Client: My target is the bacterial transcriptional regulator SinR: MVRKSSDSLRTVLAENIKTFRREKGFSQEELAERCGLHRTYIGSVERHERNVTLSTLEVLASTLGVTVPELLTERESPSNNEQMGKLE
My starting nanobody is: EVQLVESGGGLVQAGGSLRLFCAASGFTHDPWMIAWLRQAPGKRREWVAYINFLDEINYADSVRDRFTISRDNAKNTVSLQMNSLKPEDTAIYFCAAKDLKKPPPYRVIDNLDHWGQGTQVTVSS
Where do they meet?

Consultant: The site spans target E33 to H38, Y41, T53 and a helical face from S55 to T63. Numbering is sequential along each chain. All structures and outcomes here are computed, with no experimental confirmation.

Client: Would you expect the replacements P31N/K101H/P103Y to help this binder engage SinR?

Consultant: No, they should hinder it greatly. In the baseline, our best design so far, P31 in CDR1 rests against target S55 and V59. In CDR3, K101 forms a salt bridge with target E58, and P103 meets target S62. The variant has no reliable placement, and no single replacement can be blamed.

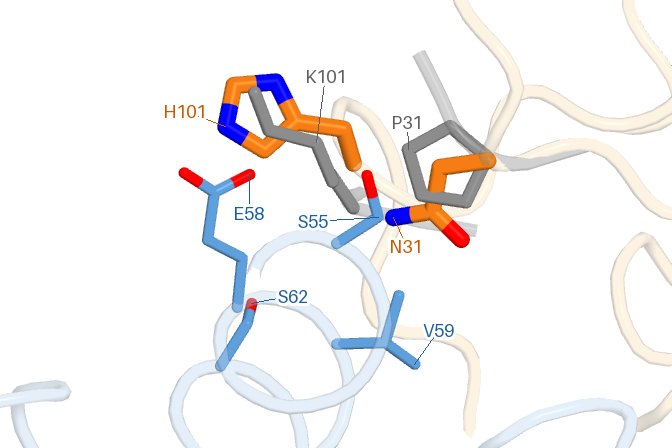
P31N/K101H, with old side chains gray, new ones orange, and target S55, E58, V59 and S62 blue. Only one of the repeated predictions is pictured each time, with dashes for its possible hydrogen bonds; only those that persist from model to model count as bonds in the text.

Client: Does P31W/E56H/L100Y compromise recognition?

Consultant: Yes, predicted recognition suffers badly. Binder P31 and L100 both touch target V59, while E56 in CDR2 hydrogen-bonds to target H38. Larger rings may crowd the helix, though the new contacts are uncertain.

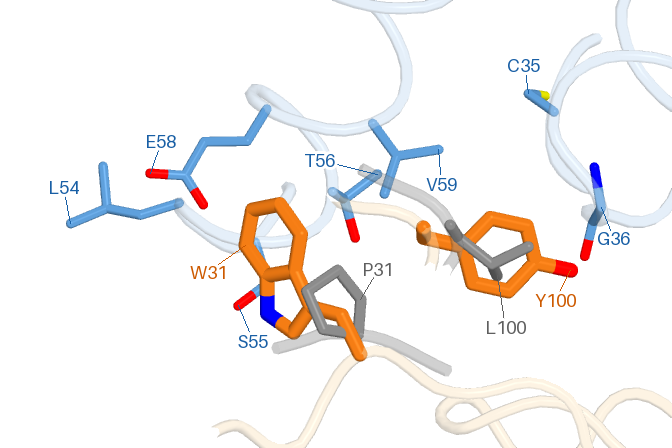
P31W/L100Y overlaid on the baseline pose, near target S55 and V59.

Client: Say we engineer in F53H/L100Q/R107T. Gain, loss, or no real change?

Consultant: A large predicted loss. F53 in CDR2 nestles among target L37, S55, T56 and V59, and R107 in CDR3 lies against target E33. No dependable pose emerges, but making binder F53 and L100 polar plausibly weakens a hydrophobic patch.

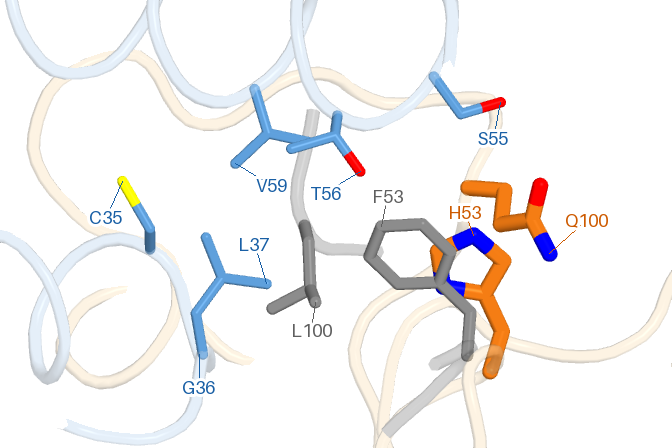
F53H/L100Q beside target L37, S55, T56 and V59.

Client: Is binding gained or reduced with M33T/I57D/N58L?

Consultant: Sharply reduced, as modelled. M33 in CDR1 covers target G36, while binder N58 and the I57 backbone hydrogen-bond to target H38. Leucine's side chain cannot hydrogen-bond, which may contribute, but the variant's arrangement is unresolved.

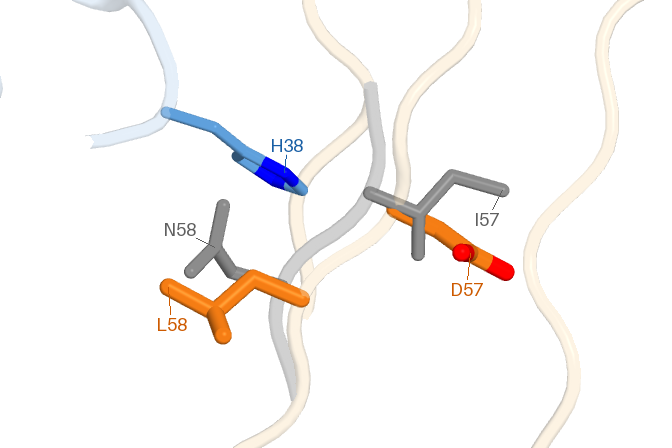
I57D/N58L overlaid on the baseline pose, near target H38.

Client: Would you expect K101L to help?

Consultant: Yes, it should help. Leucine gives up the salt bridge but still lies against target E58, keeps the backbone hydrogen bond to target S62, and adds contact with target V59. Nonpolar packing apparently suits this spot better than charge pairing. K101L joins the baseline.

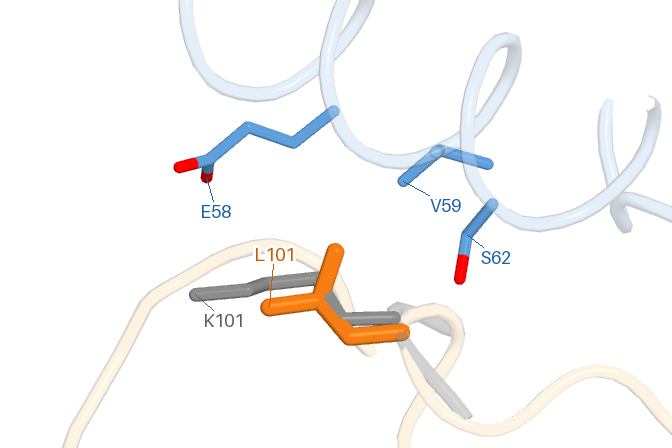
K101L beside target E58, V59 and S62.

Client: Does E56D/R107K/V108I compromise recognition?

Consultant: Yes, severely, in the prediction. V108 in CDR3 fits against target R34, C35 and G36 and bonds backbone to backbone with target E33. The variant cannot be placed reliably. All three replacements conserve chemical character, so length and shape probably matter somewhere among them.

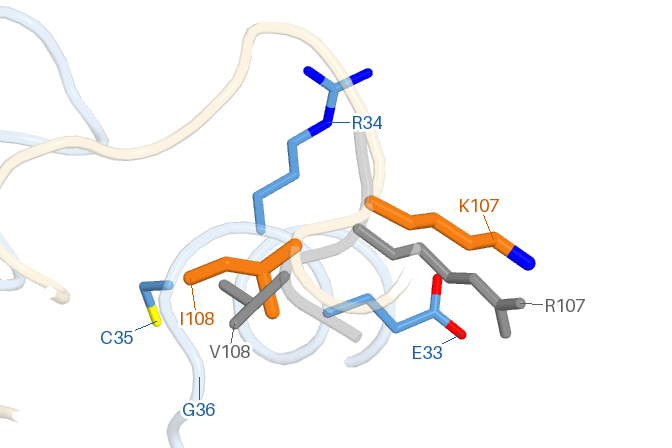
R107K/V108I beside target E33 through G36.

Client: Say we make N52S alone. Gain or loss?

Consultant: A large computed loss. N52 in CDR2 hydrogen-bonds to the backbone of target G36. Serine may be too short to reach, although there is no trustworthy pose to confirm that.

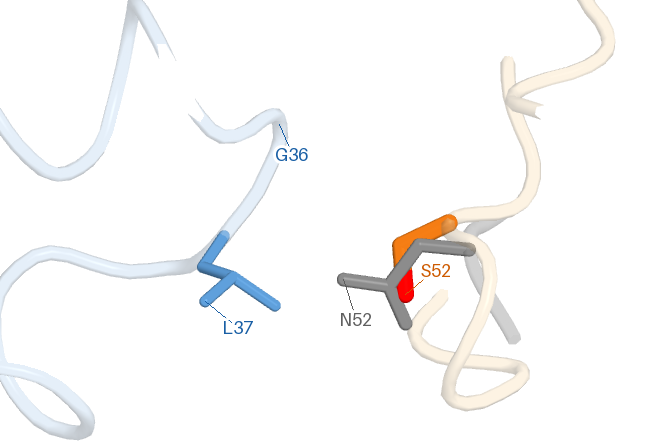
N52S beside target G36 and L37.

Client: Is binding gained or reduced with M33N?

Consultant: Predicted binding falls steeply. Target G36 has no side chain, so flexible methionine can lie close to its backbone. Shorter, polar asparagine probably covers it poorly, but its contacts remain undetermined.

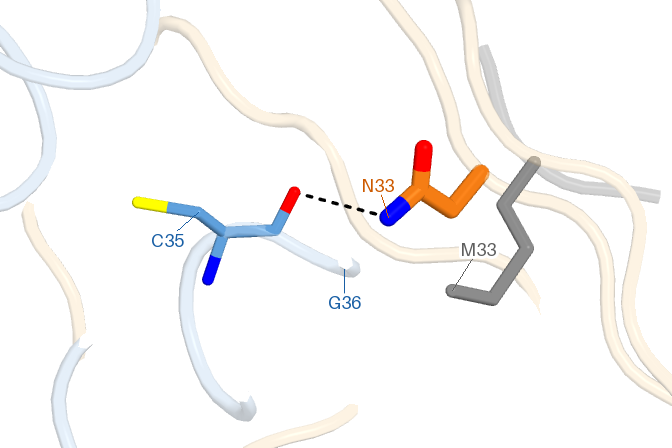
M33N beside target C35 and G36.

Client: Would E56H help by itself?

Consultant: No, it should hinder engagement greatly. Histidine retains glutamate's packing and hydrogen bond to the backbone of target H38, and also reaches target L37 and Y41. However, binder M33 loses target G36, and binder F53 loses target L37 and T56. The local gain seems to cost more valuable packing elsewhere.

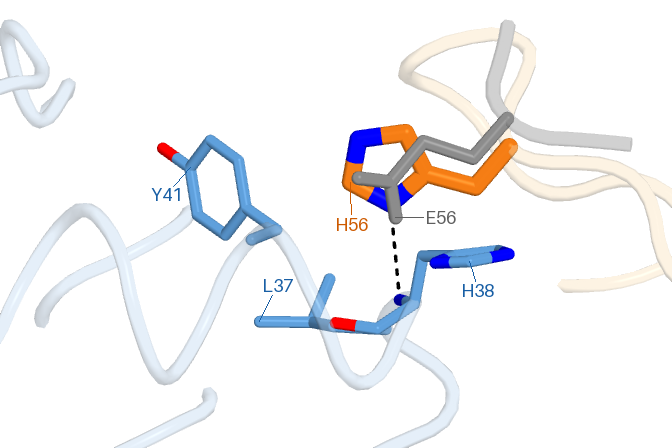
E56H beside target L37, H38 and Y41.

Client: Does M33Y/L100S/V108Q compromise recognition?

Consultant: Yes, modelled recognition is far poorer. Binder M33 and V108 share target G36, and binder L100 meets target V59. Changing the size and polarity of all three may spoil that nonpolar fit, though the resulting geometry is unclear.

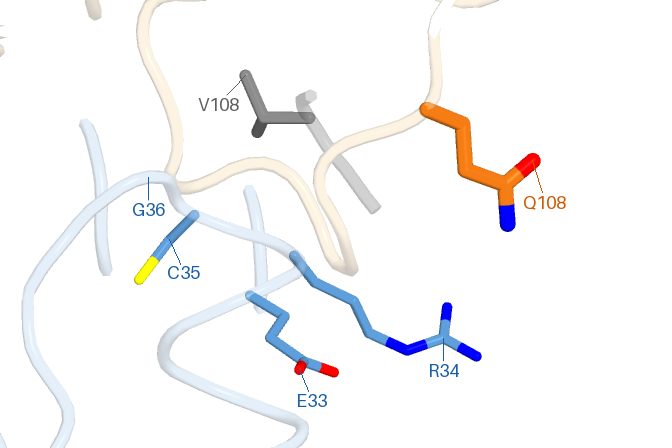
V108Q overlaid on the baseline pose, near target E33 through G36.

Client: Suppose we introduce D30P. Gain, loss, or neither?

Consultant: A large loss is predicted, with no convincing pose. D30 in CDR1 only grazes target S55 in the baseline, so contacts hardly explain it. Proline might distort the loop.

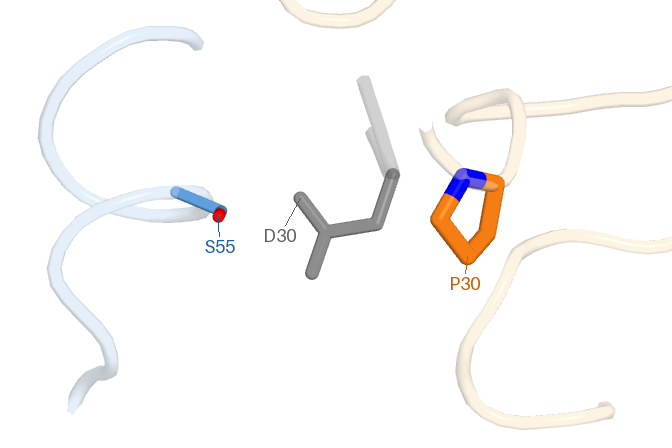
D30P beside target S55.

Client: Is binding gained or reduced with F53I/E56M/I57T?

Consultant: It is expected to drop heavily. CDR2 loses the aromatic ring spanning target L37 and V59 and the carboxylate beside target H38. Either could matter, but this trial gives no credible placement and isolates none of its replacements.

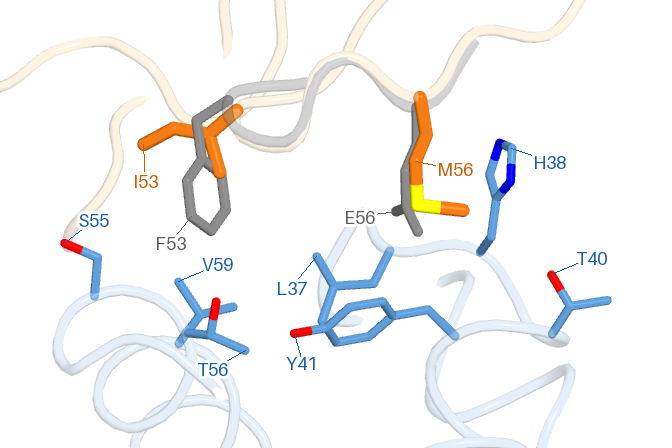
F53I/E56M overlaid on the baseline pose, near target L37, H38 and V59.

Client: Would you expect D30S/L54W/N58T to help?

Consultant: No, engagement should be much weaker. L54 in CDR2 leans on target Y41, where tryptophan may be too bulky, and threonine may miss binder N58's bond to target H38. Without a settled pose, both are conjecture.

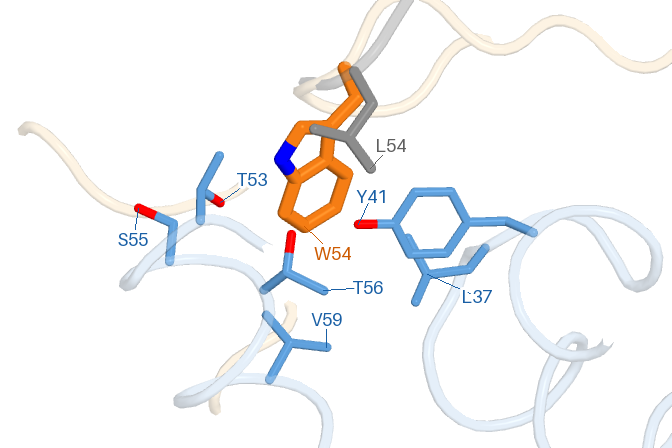
L54W with target L37, Y41 and T53.

Client: Does M33Q compromise recognition?

Consultant: Yes, predicted recognition is far worse. Glutamine only skims target G36, which methionine covers. It is about as long as methionine, yet fares badly like asparagine, suggesting that nonpolar character matters here.

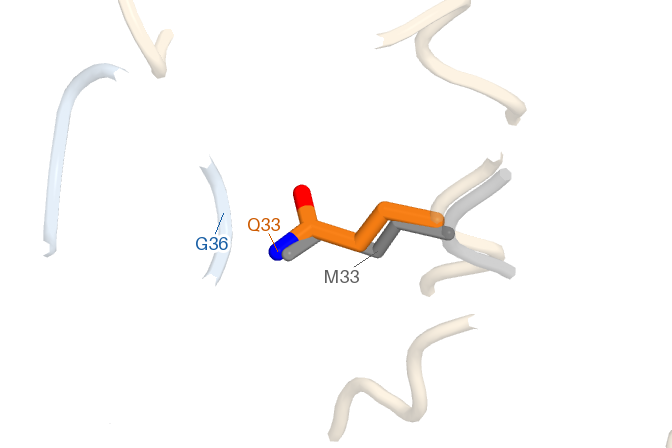
M33Q beside target G36.

Client: Say we put in P31L. Gain or loss?

Consultant: A predicted loss, though a less drastic one. Leucine sits against target S55 and V59 just as proline does, so the contacts don't explain it. Extra bulk or altered loop shape could.

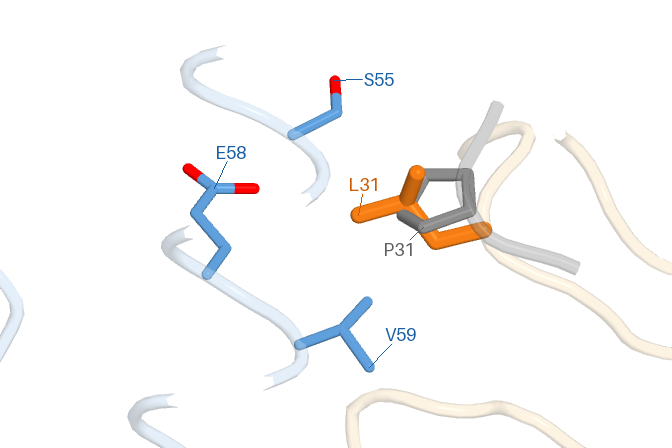
P31L beside target S55, E58 and V59.

Client: Is binding gained or reduced with P31G/R107G/V108L?

Consultant: Greatly reduced, by the prediction, and the pose is uncertain. Glycines remove side chains that meet target S55, V59 and E33, and may loosen both loops. Leucine may also fit target C35 and G36 less well than valine.

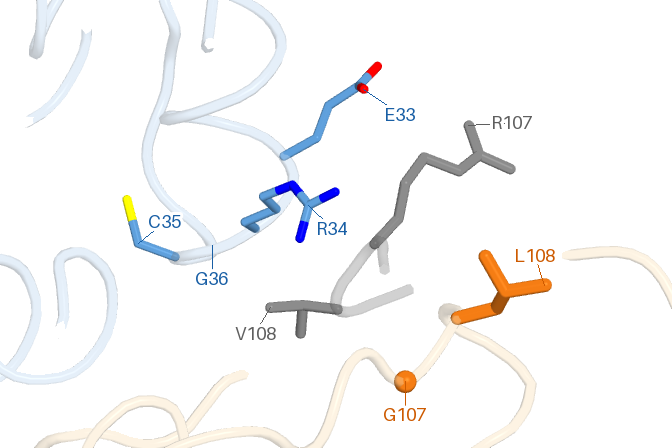
R107G/V108L overlaid on the baseline pose, near target E33 through G36.

Client: Would you expect P31A/I57T/Y106G to help?

Consultant: Yes, it should help, and it becomes the baseline. Binder A31 touches target S55 and V59 more lightly than proline, and binder T57 keeps its backbone bond to target H38. In CDR3, Y106 brushes target E33 and R34, whereas glycine brushes only the latter. Binder V108 also loses its packing against target R34. These lighter contacts don't explain the gain, and no one replacement can take credit.

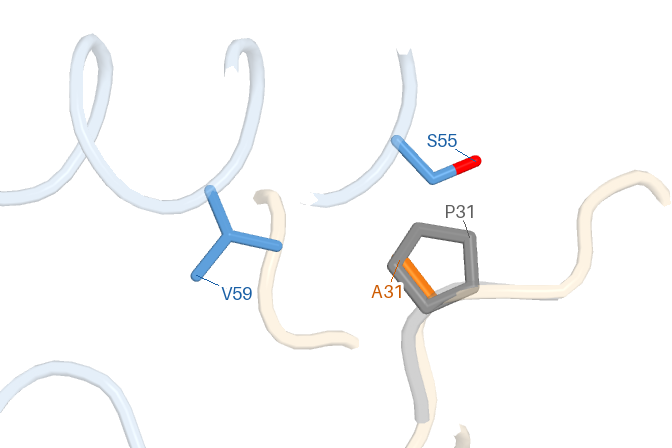
P31A beside target S55 and V59.

Client: Which design ranks highest overall?

Consultant: The one carrying P31A/I57T/K101L/Y106G, with a confidently modelled interface and far better predicted binding than the start: EVQLVESGGGLVQAGGSLRLFCAASGFTHDAWMIAWLRQAPGKRREWVAYINFLDETNYADSVRDRFTISRDNAKNTVSLQMNSLKPEDTAIYFCAAKDLLKPPPGRVIDNLDHWGQGTQVTVSS

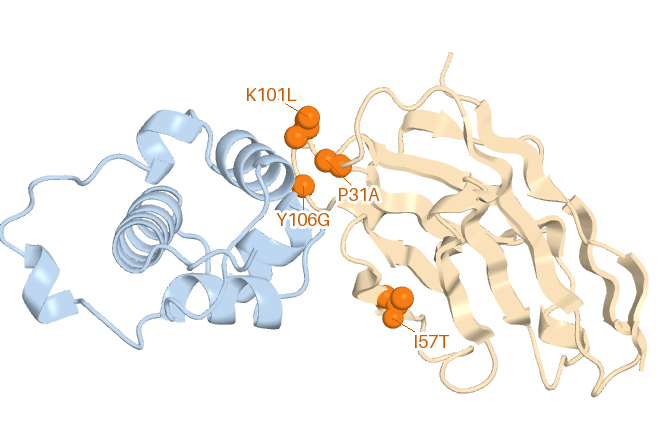
The final complex, with SinR pale blue, the binder pale orange, and side chains that differ from the start as orange spheres.

Client: So what does this target want from a binder?

Consultant: The predictions favor nonpolar cover in two areas. Around target L37, Y41 and V59, that means the binder's aromatic F53 and leucines at 54, 100 and 101, with its P103 against target S62 and T63. Over target G36, it means binder M33 and V108, with neighboring R107 against target E33.

They also favor well-placed hydrogen bonds: binder N52 to the backbone of target G36, binder E56 and N58 to target H38, and binder D30 to target S55. Binder positions 57, 105 and 108 bond through their backbones, so loop shape probably matters too.

They disfavor polar amides at binder position 33, serine at 52, histidine at 56, proline at 30 and leucine at 31. Small residues at 31 and 106 are supported only as the combination P31A/I57T/Y106G. An added contact appears worthwhile only when the surrounding packing survives.